The binder covered a largely helical face of a DUF6477 family protein from Pseudooceanicola, where aliphatic side chains lay among charged residues and adjoining loops. The binder was a nanobody (VHH), numbered here sequentially rather than by an antibody scheme.

Target sequence: MEDLTTRLSRLHRPRLLVDAAREGQALYDRNRDLSMLLGRVPGHGAAVMQLFDMEAAQETARRGRRGYRVRRHVAILTALVAEHSALRSAHDRHDLGHDLKVVP

Starting binder: QVQLVESGGGLVQAGGSLRLSCAASGIIDSILLTAWYRQDPGKQRALVARIIVIGSTRYDDSVKGRFTISRDNAKNTVHLQMNSLKPEDTAVYYCNAADLDTSKYYWGQGTQVTVSS

Here is the predicted structure of the unmutated complex.
């Protein structure tokens, strides 16, 4: 499976959609929003994997003009970015704590 | 492919309230944001308030605390609640919508708001 950061970097979406998802970060509540989107609140990694699949389905719907829901697409992208960011921050804190151990 | 119909404008005394409505119809599944603009004679249209489909809002500083933009997703309608109106709020107000699929902006016909002293 392709690395999640690499997979996220390959997403090419209209700027208006990306901008809306960025604005959505300020409103994002993982307990409320993941419950609505996924039916449960999994860990960050599991959330990111499921949200990727859901986002791909919405993009397919957008391109095929069948069953597309822009509000749902923005909600999915908002959660995807937020959950990926949280996953990255947890890894960075772990790495920084390890690297910042006391130097003799 | 998107039609916007504004309503709710009119004449009101200073200190009063009005509620503007913008109803969207046509192929609206990809309308990502809706905004209210105002136009004064001889000037460019200026943003008053904007809402995106997930509910994030922005306001011009002159209307913060007095105006509220909201969206009724079931009716595909966006409202501007205008409270504590001042004569300076007198303008033609336009509804504007951005469509993700066509990358176009659509405009309503405008509705006059007149606030008397």
């Amino acid at each position: 499976m392709e690395d999640l950061t690499t997979r996220l970097s390959r997403l090419h979406r209209p700027r208006l959609l990306v901008d809306a998802a960025r604005e959505g970060q300020a409103l994002y509540d993982r307990n409320r929003d993941l419950s609505m989107l996924l039916g449960r609140v999994p860990g960050h990694g599991a959330a990111v994997m499921q949200l990727f699949d859901m986002e791909a389905a919405q993009e397919t719907a957008r391109r095929g003009r069948r069953g597309y829901r822009v509000r749902r697409h923005v909600a999915i992208l908002t959660a995807l970015v937020a959950e990926h960011s949280a996953l990255r921050s947890a890894h960075d804190r772990h790495d920084l704590g390890h690297d910042l151990k006391v130097v003799p | 492919q998107v039609q916007l119909v504004e309503s709710g404008g009119g004449l009101v005394q200073a200190g009063g309230s009005l509620r503007l409505s913008c109803a969207a119809s046509g192929i609206i599944d990809s309308i990502l944001l809706t905004a209210w603009y105002r136009q004064d004679p001889g000037k460019q249209r200026a943003l008053v308030a904007r809402i995106i489909v997930i509910g994030s809002t922005r306001y011009d500083d002159s209307v913060k605390g007095r105006f509220t933009i909201s969206r009724d997703n079931a009716k595909n309608t966006v409202h501007l609640q205008m409270n504590s109106l001042k004569p300076e709020d007198t303008a033609v107000y336009y509804c504007n919508a951005a469509d993700l699929d066509t990358s176009k902006y659509y405009w309503g016909q405008g509705t006059q708001v007149t606030v008397s002293s």

All structures and outcomes were computed, and none was confirmed by experiment.

In the starting model, binder L32 in CDR1 and L100 in CDR3 lay against the patch around target L16 and L17. CDR2 reached from target E23 to R71 and V74. Each trial altered the best design so far, called the reference.

## Trial 1: L32F+R50L

L32F+R50L greatly loosened the binder's predicted grip. Binder L32 had packed on target L16 and A20, and binder R50 had formed a salt bridge with target E23. The variant could not be placed reliably, and either the added bulk or the lost charge may have been responsible.

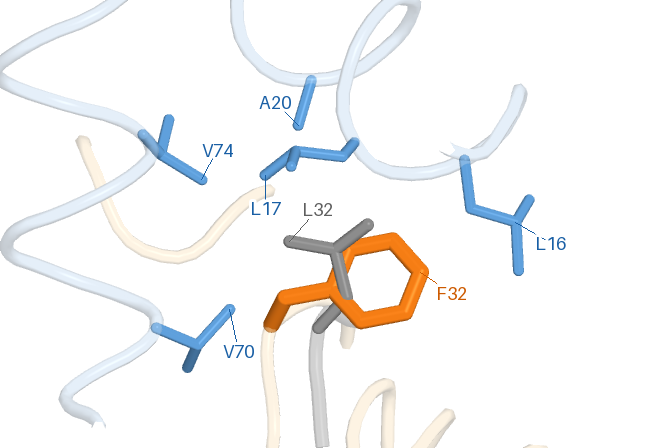
L32F is shown near target L16, L17 and A20, with the old side chain gray, the new one orange and target residues blue. Here and below, any dashes link polar atoms that lie close in one sampled model; the description keeps to bonds found in a majority of the models.

## Trial 2: S56A

By the model's reckoning, S56A made a stronger binder, which became the reference. This CDR2 serine had hydrogen-bonded to target E23, whereas alanine only grazed E23, G24 and L27. Binder I54 traded target G24 for A75 and T78, and binder A98 gained target L16, although binder L32 lost target A20. Removing the hydroxyl may have let the loop settle better.

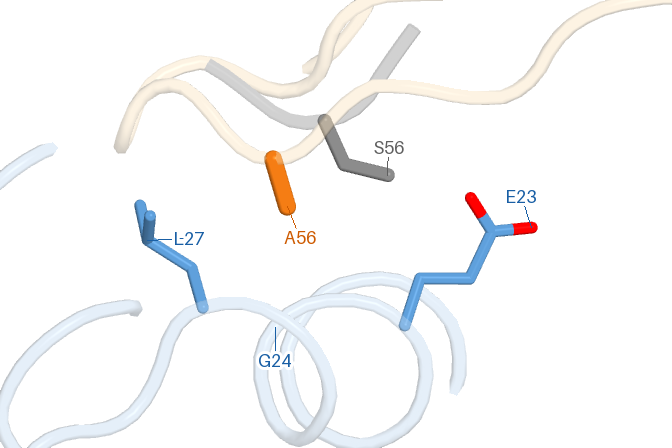
S56A is shown beside target E23, G24 and L27.

## Trial 3: I54W

I54W was predicted to be highly detrimental to binding. The CDR2 isoleucine had nestled against target R71, V74, A75 and T78, but tryptophan gave no dependable complex. The indole was probably too large for this site.

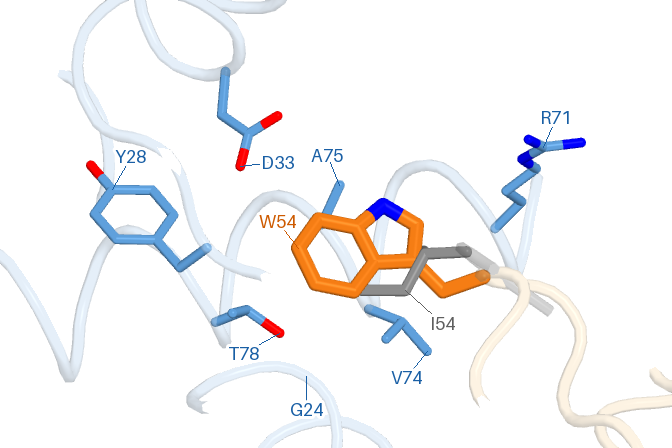
I54W is shown with target R71, V74, A75 and T78.

## Trial 4: L100R

L100R severely hindered modelled binding. Leucine had rested on target P14, L17 and Y68, while arginine kept Y68, reached V70 and left the others. A new salt bridge from binder R58 to target E23 did not compensate. A charged group apparently suited this nonpolar patch poorly.

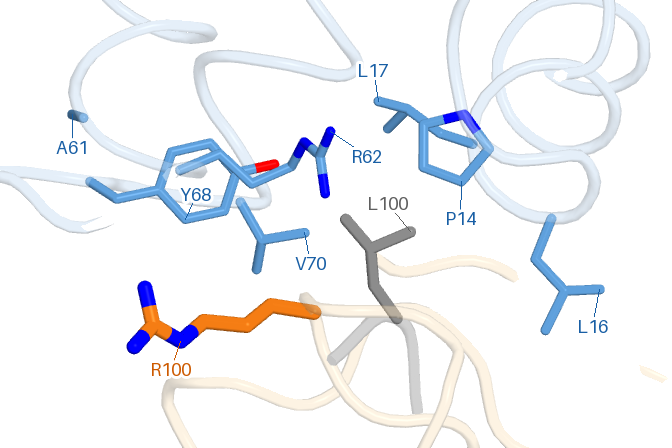
L100R is shown near target P14, L17, Y68 and V70.

## Trial 5: D29E+A56G+S103T

The expectation from the model was that D29E+A56G+S103T would weaken binding. Binder positions 29 and 103 skimmed target V70 and L16, respectively, both before and after. Glycine at 56 retained only a faint touch on target L27. A more flexible CDR2 was one possible cause, but no substitution was isolated.

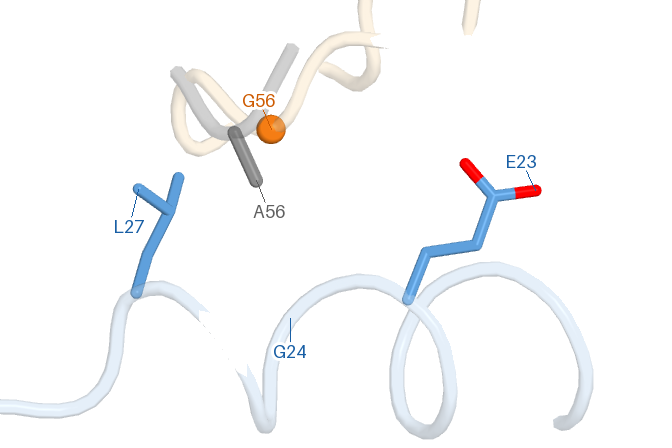
A56G is shown beside target E23, G24 and L27.

## Trial 6: R50E+Y105F

R50E+Y105F badly compromised predicted affinity, leaving no credible binding arrangement. Binder R50 had paired with target E23, and Y105 in CDR3 had leaned on target L16. Repulsion between the glutamates seemed a likelier cause than the missing tyrosine hydroxyl, though the changes were not separated.

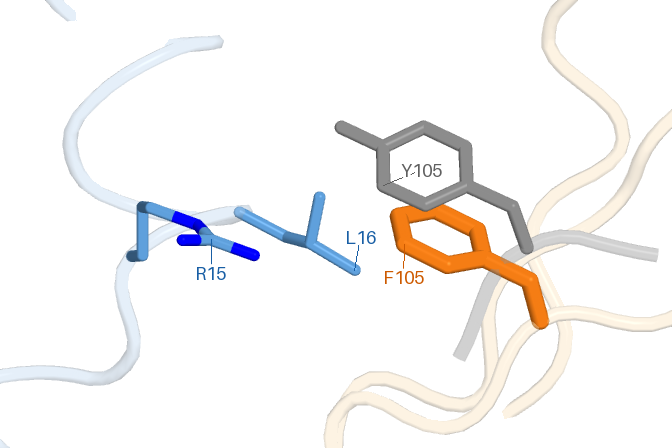
Y105F is shown near target R15 and L16.

## Trial 7: V53G

V53G loosened the computed hold considerably. Valine in CDR2 had packed on target R71 and V74, and with glycine the binder found no clear placement. The substitution presumably removed nonpolar contact and made the loop more mobile.

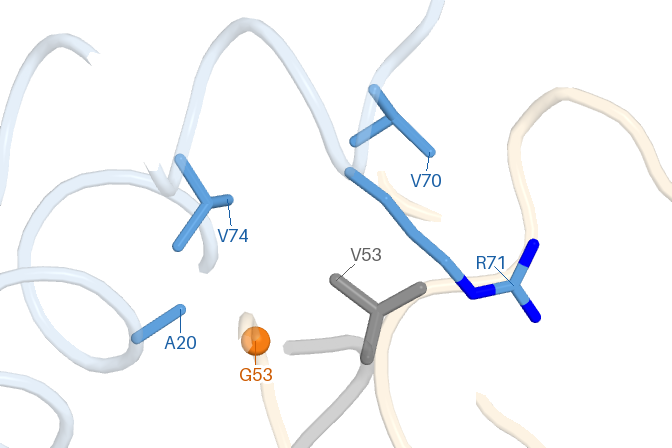
V53G is shown with target V70, R71 and V74.

## Trial 8: V53I

The model rated the V53I variant a stronger binder, and it became the reference. Isoleucine met the same target residues, R71 and V74, while binder L32 gained target L17. The extra methylene may have filled the site more completely while preserving the branched shape.

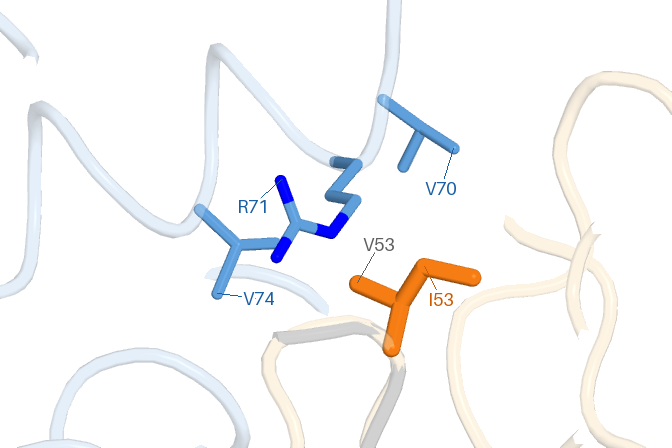
V53I is shown against target V70, R71 and V74.

## Trial 9: I53S

I53S was predicted to do substantial harm to binding. Serine kept target R71 but lost V74, and binder A98 left target L16. Although binder D101 gained a salt bridge with target R65, this apparently could not replace the hydrophobic packing.

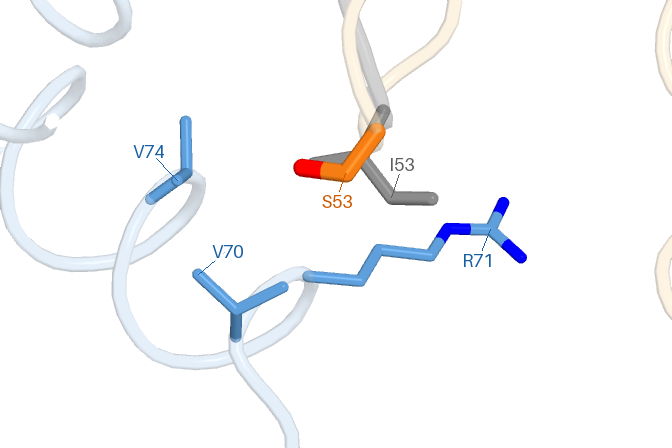
I53S is shown near target V70, R71 and V74.

## Trial 10: A56M

A56M strongly hindered computed binding. Alanine had by then been resting on target L27, and methionine extended to E23 and A26 as well. However, binder L32 lost target L17 and binder I54 lost target T78, suggesting that the longer side chain displaced the binder.

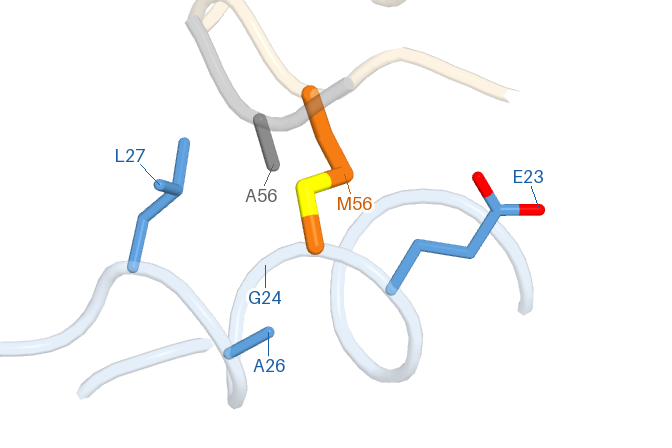
A56M is shown with target E23, A26 and L27.

## Trial 11: I53E

I53E was expected to weaken binding sharply. The isoleucine's packing on target R71 and V74 gave way to an uncertain complex. Despite the nearby arginine, a carboxylate probably cost too much to bury against valine.

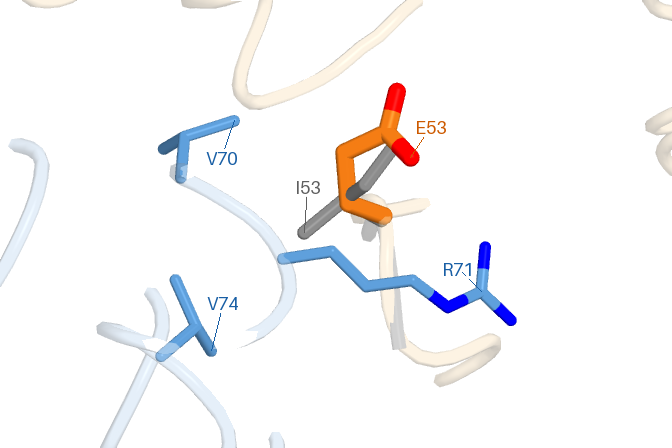
I53E is shown beside target V70, R71 and V74.

## Trial 12: L32W+I52V

L32W+I52V greatly reduced predicted affinity and yielded no reliable structure. Binder L32 had contacted target L16, L17 and V70, and I52 in CDR2 had covered target A20 and E23. Crowding at 32 would fit trial 1, but the shorter side chain at 52 could also have contributed.

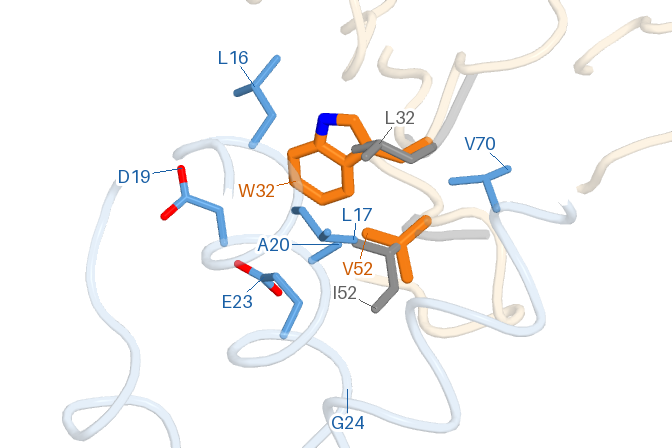
L32W and I52V are shown with target L16, L17, A20, E23 and V70.

## Trial 13: S30W+S103E

S30W+S103E tightened the modelled grip and was carried forward. In CDR1, serine had only brushed target V70, whereas tryptophan lay on target R62 and Y68, plausible partners for an aromatic ring. Binder E103 remained peripheral, near target P14 and L16. Binder D101 gained a salt bridge with target R65, and binder L32 lost target L17. The contacts pointed to tryptophan, but it was not tested alone.

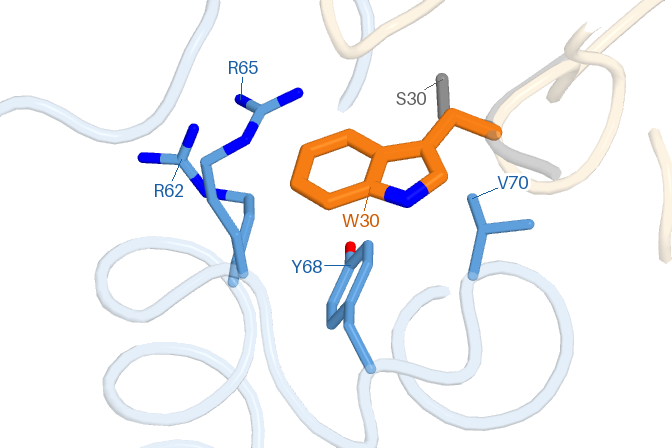
S30W is shown near target R62, R65, Y68 and V70.

## Trial 14: W30S+I54S+A56S

By the model's estimate, W30S+I54S+A56S made a far weaker binder, with no well-defined complex. The serines replaced the ring on target R62 and Y68, the isoleucine by target V74 and T78, and the alanine near target L27. Lost nonpolar surface was the likely explanation, though its effect could not be apportioned.

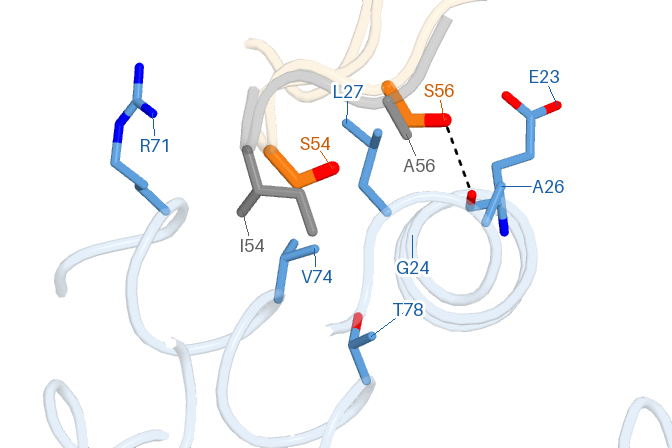
I54S and A56S are shown with target E23, L27, R71, V74 and T78.

## Trial 15: R58K

R58K was predicted to be about neutral for binding, and the reference was retained. The CDR2 arginine had only grazed target E23, and lysine made no persistent contact. Exchanging positive side chains at the rim apparently mattered little.

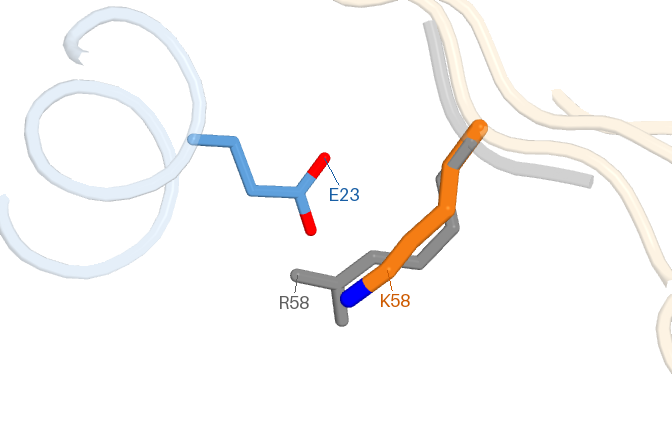
R58K is shown near target E23.

## Trial 16: R50V+L100F

R50V+L100F hindered predicted binding severely. Valine could not keep the salt bridge with target E23. Phenylalanine retained the leucine's target contacts and added L16, R62 and V70, while binder I54 lost target R71. Either the lost charge pair or the bulkier ring may have outweighed the wider coverage.

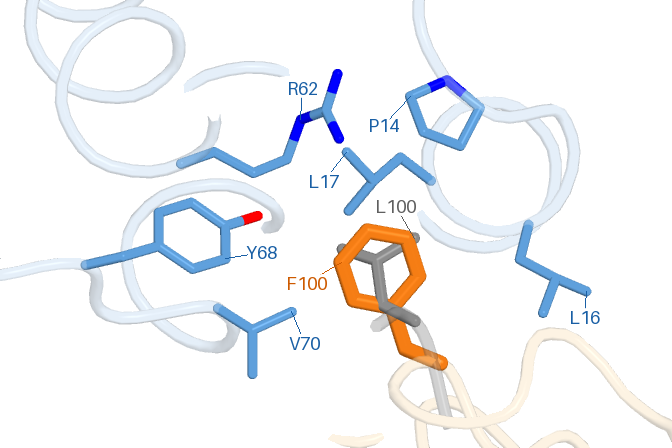
L100F is shown with target P14, L16, L17, R62, Y68 and V70.

## Trial 17: L32I+L33T+R58K

The model suggested that L32I+L33T+R58K strengthened binding, and this variant became the reference. Binder L32 had touched target L16 and V70, and isoleucine added L17, A20 and V74. Binder I53 and L100 also reached target V70, while binder Y105 left target L16. Neither T33 nor K58 of the binder held a lasting contact, and R58K alone had been neutral. Isoleucine was thus the probable contributor, although an indirect effect of T33 remained possible.

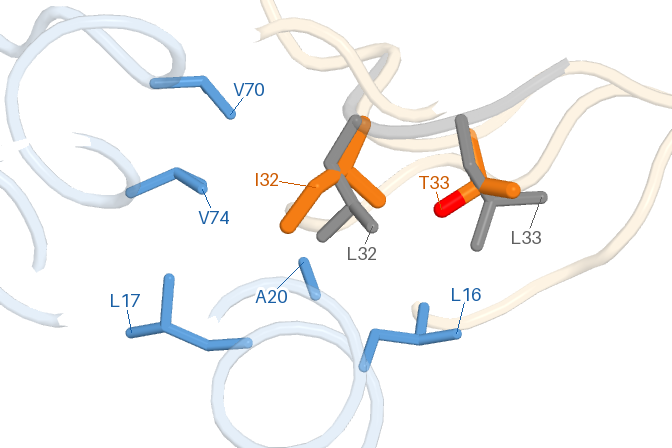
L32I and L33T are shown with target L16, L17, A20, V70 and V74.

## Trial 18: L100Y

L100Y lowered computed affinity. Tyrosine kept the leucine's contacts with target P14, L17, Y68 and V70 and added R62, but binder I53 lost target V70. The larger ring may have disturbed neighboring packing.

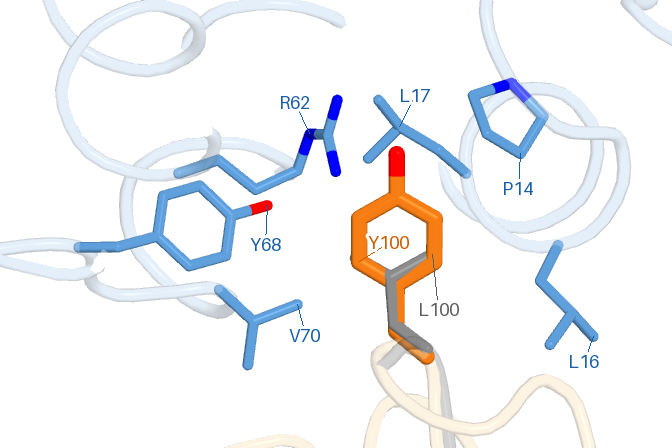
L100Y is shown near target P14, L17, R62, Y68 and V70.

## Final design and target preferences

The best design came from trial 17 and carried S30W+L32I+L33T+V53I+S56A+R58K+S103E. Its interface was confidently modelled, and it was predicted to bind far better than the starting nanobody.

Final binder: QVQLVESGGGLVQAGGSLRLSCAASGIIDWIITTAWYRQDPGKQRALVARIIIIGATKYDDSVKGRFTISRDNAKNTVHLQMNSLKPEDTAVYYCNAADLDTEKYYWGQGTQVTVSS

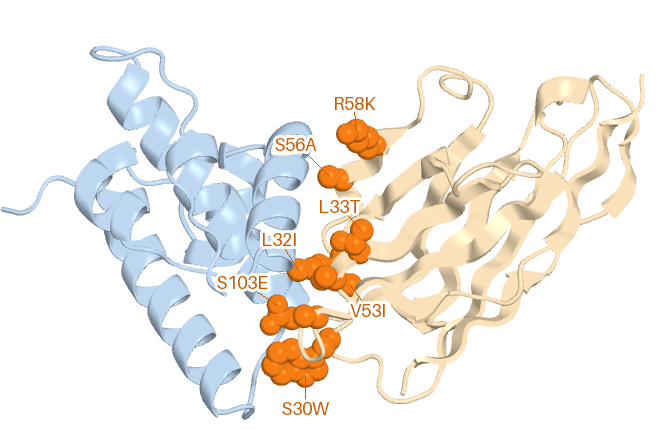
The final complex is shown with the target pale blue, the binder pale orange and side chains that differ from the start as orange spheres.

The predictions favored branched aliphatic side chains at the center of the interface. Binder I32 covered target L16, L17, A20 and V70, and I52 lay on target A20 and E23. Binder I53 and I54 packed around target R71 and V74, with a backbone hydrogen bond from I53 to R71. Binder L100 fitted the patch at target P14, L17 and Y68, and a small alanine at 56 suited target L27.

Around this core, the favored design placed binder W30 against target R62 and Y68, binder R50 opposite target E23, and binder D101 opposite target R65. Every variant lacking R50 fared much worse, though each carried another substitution.

The predictions argued against glycine, serine or glutamate at binder position 53, tryptophan at 54, methionine at 56, and arginine or tyrosine at 100. Aromatics at 32 and phenylalanine at 100 were also disfavored, on evidence from combined substitutions only. Overall, the models preferred a close nonpolar fit to added bulk, even when a larger side chain touched more of the target.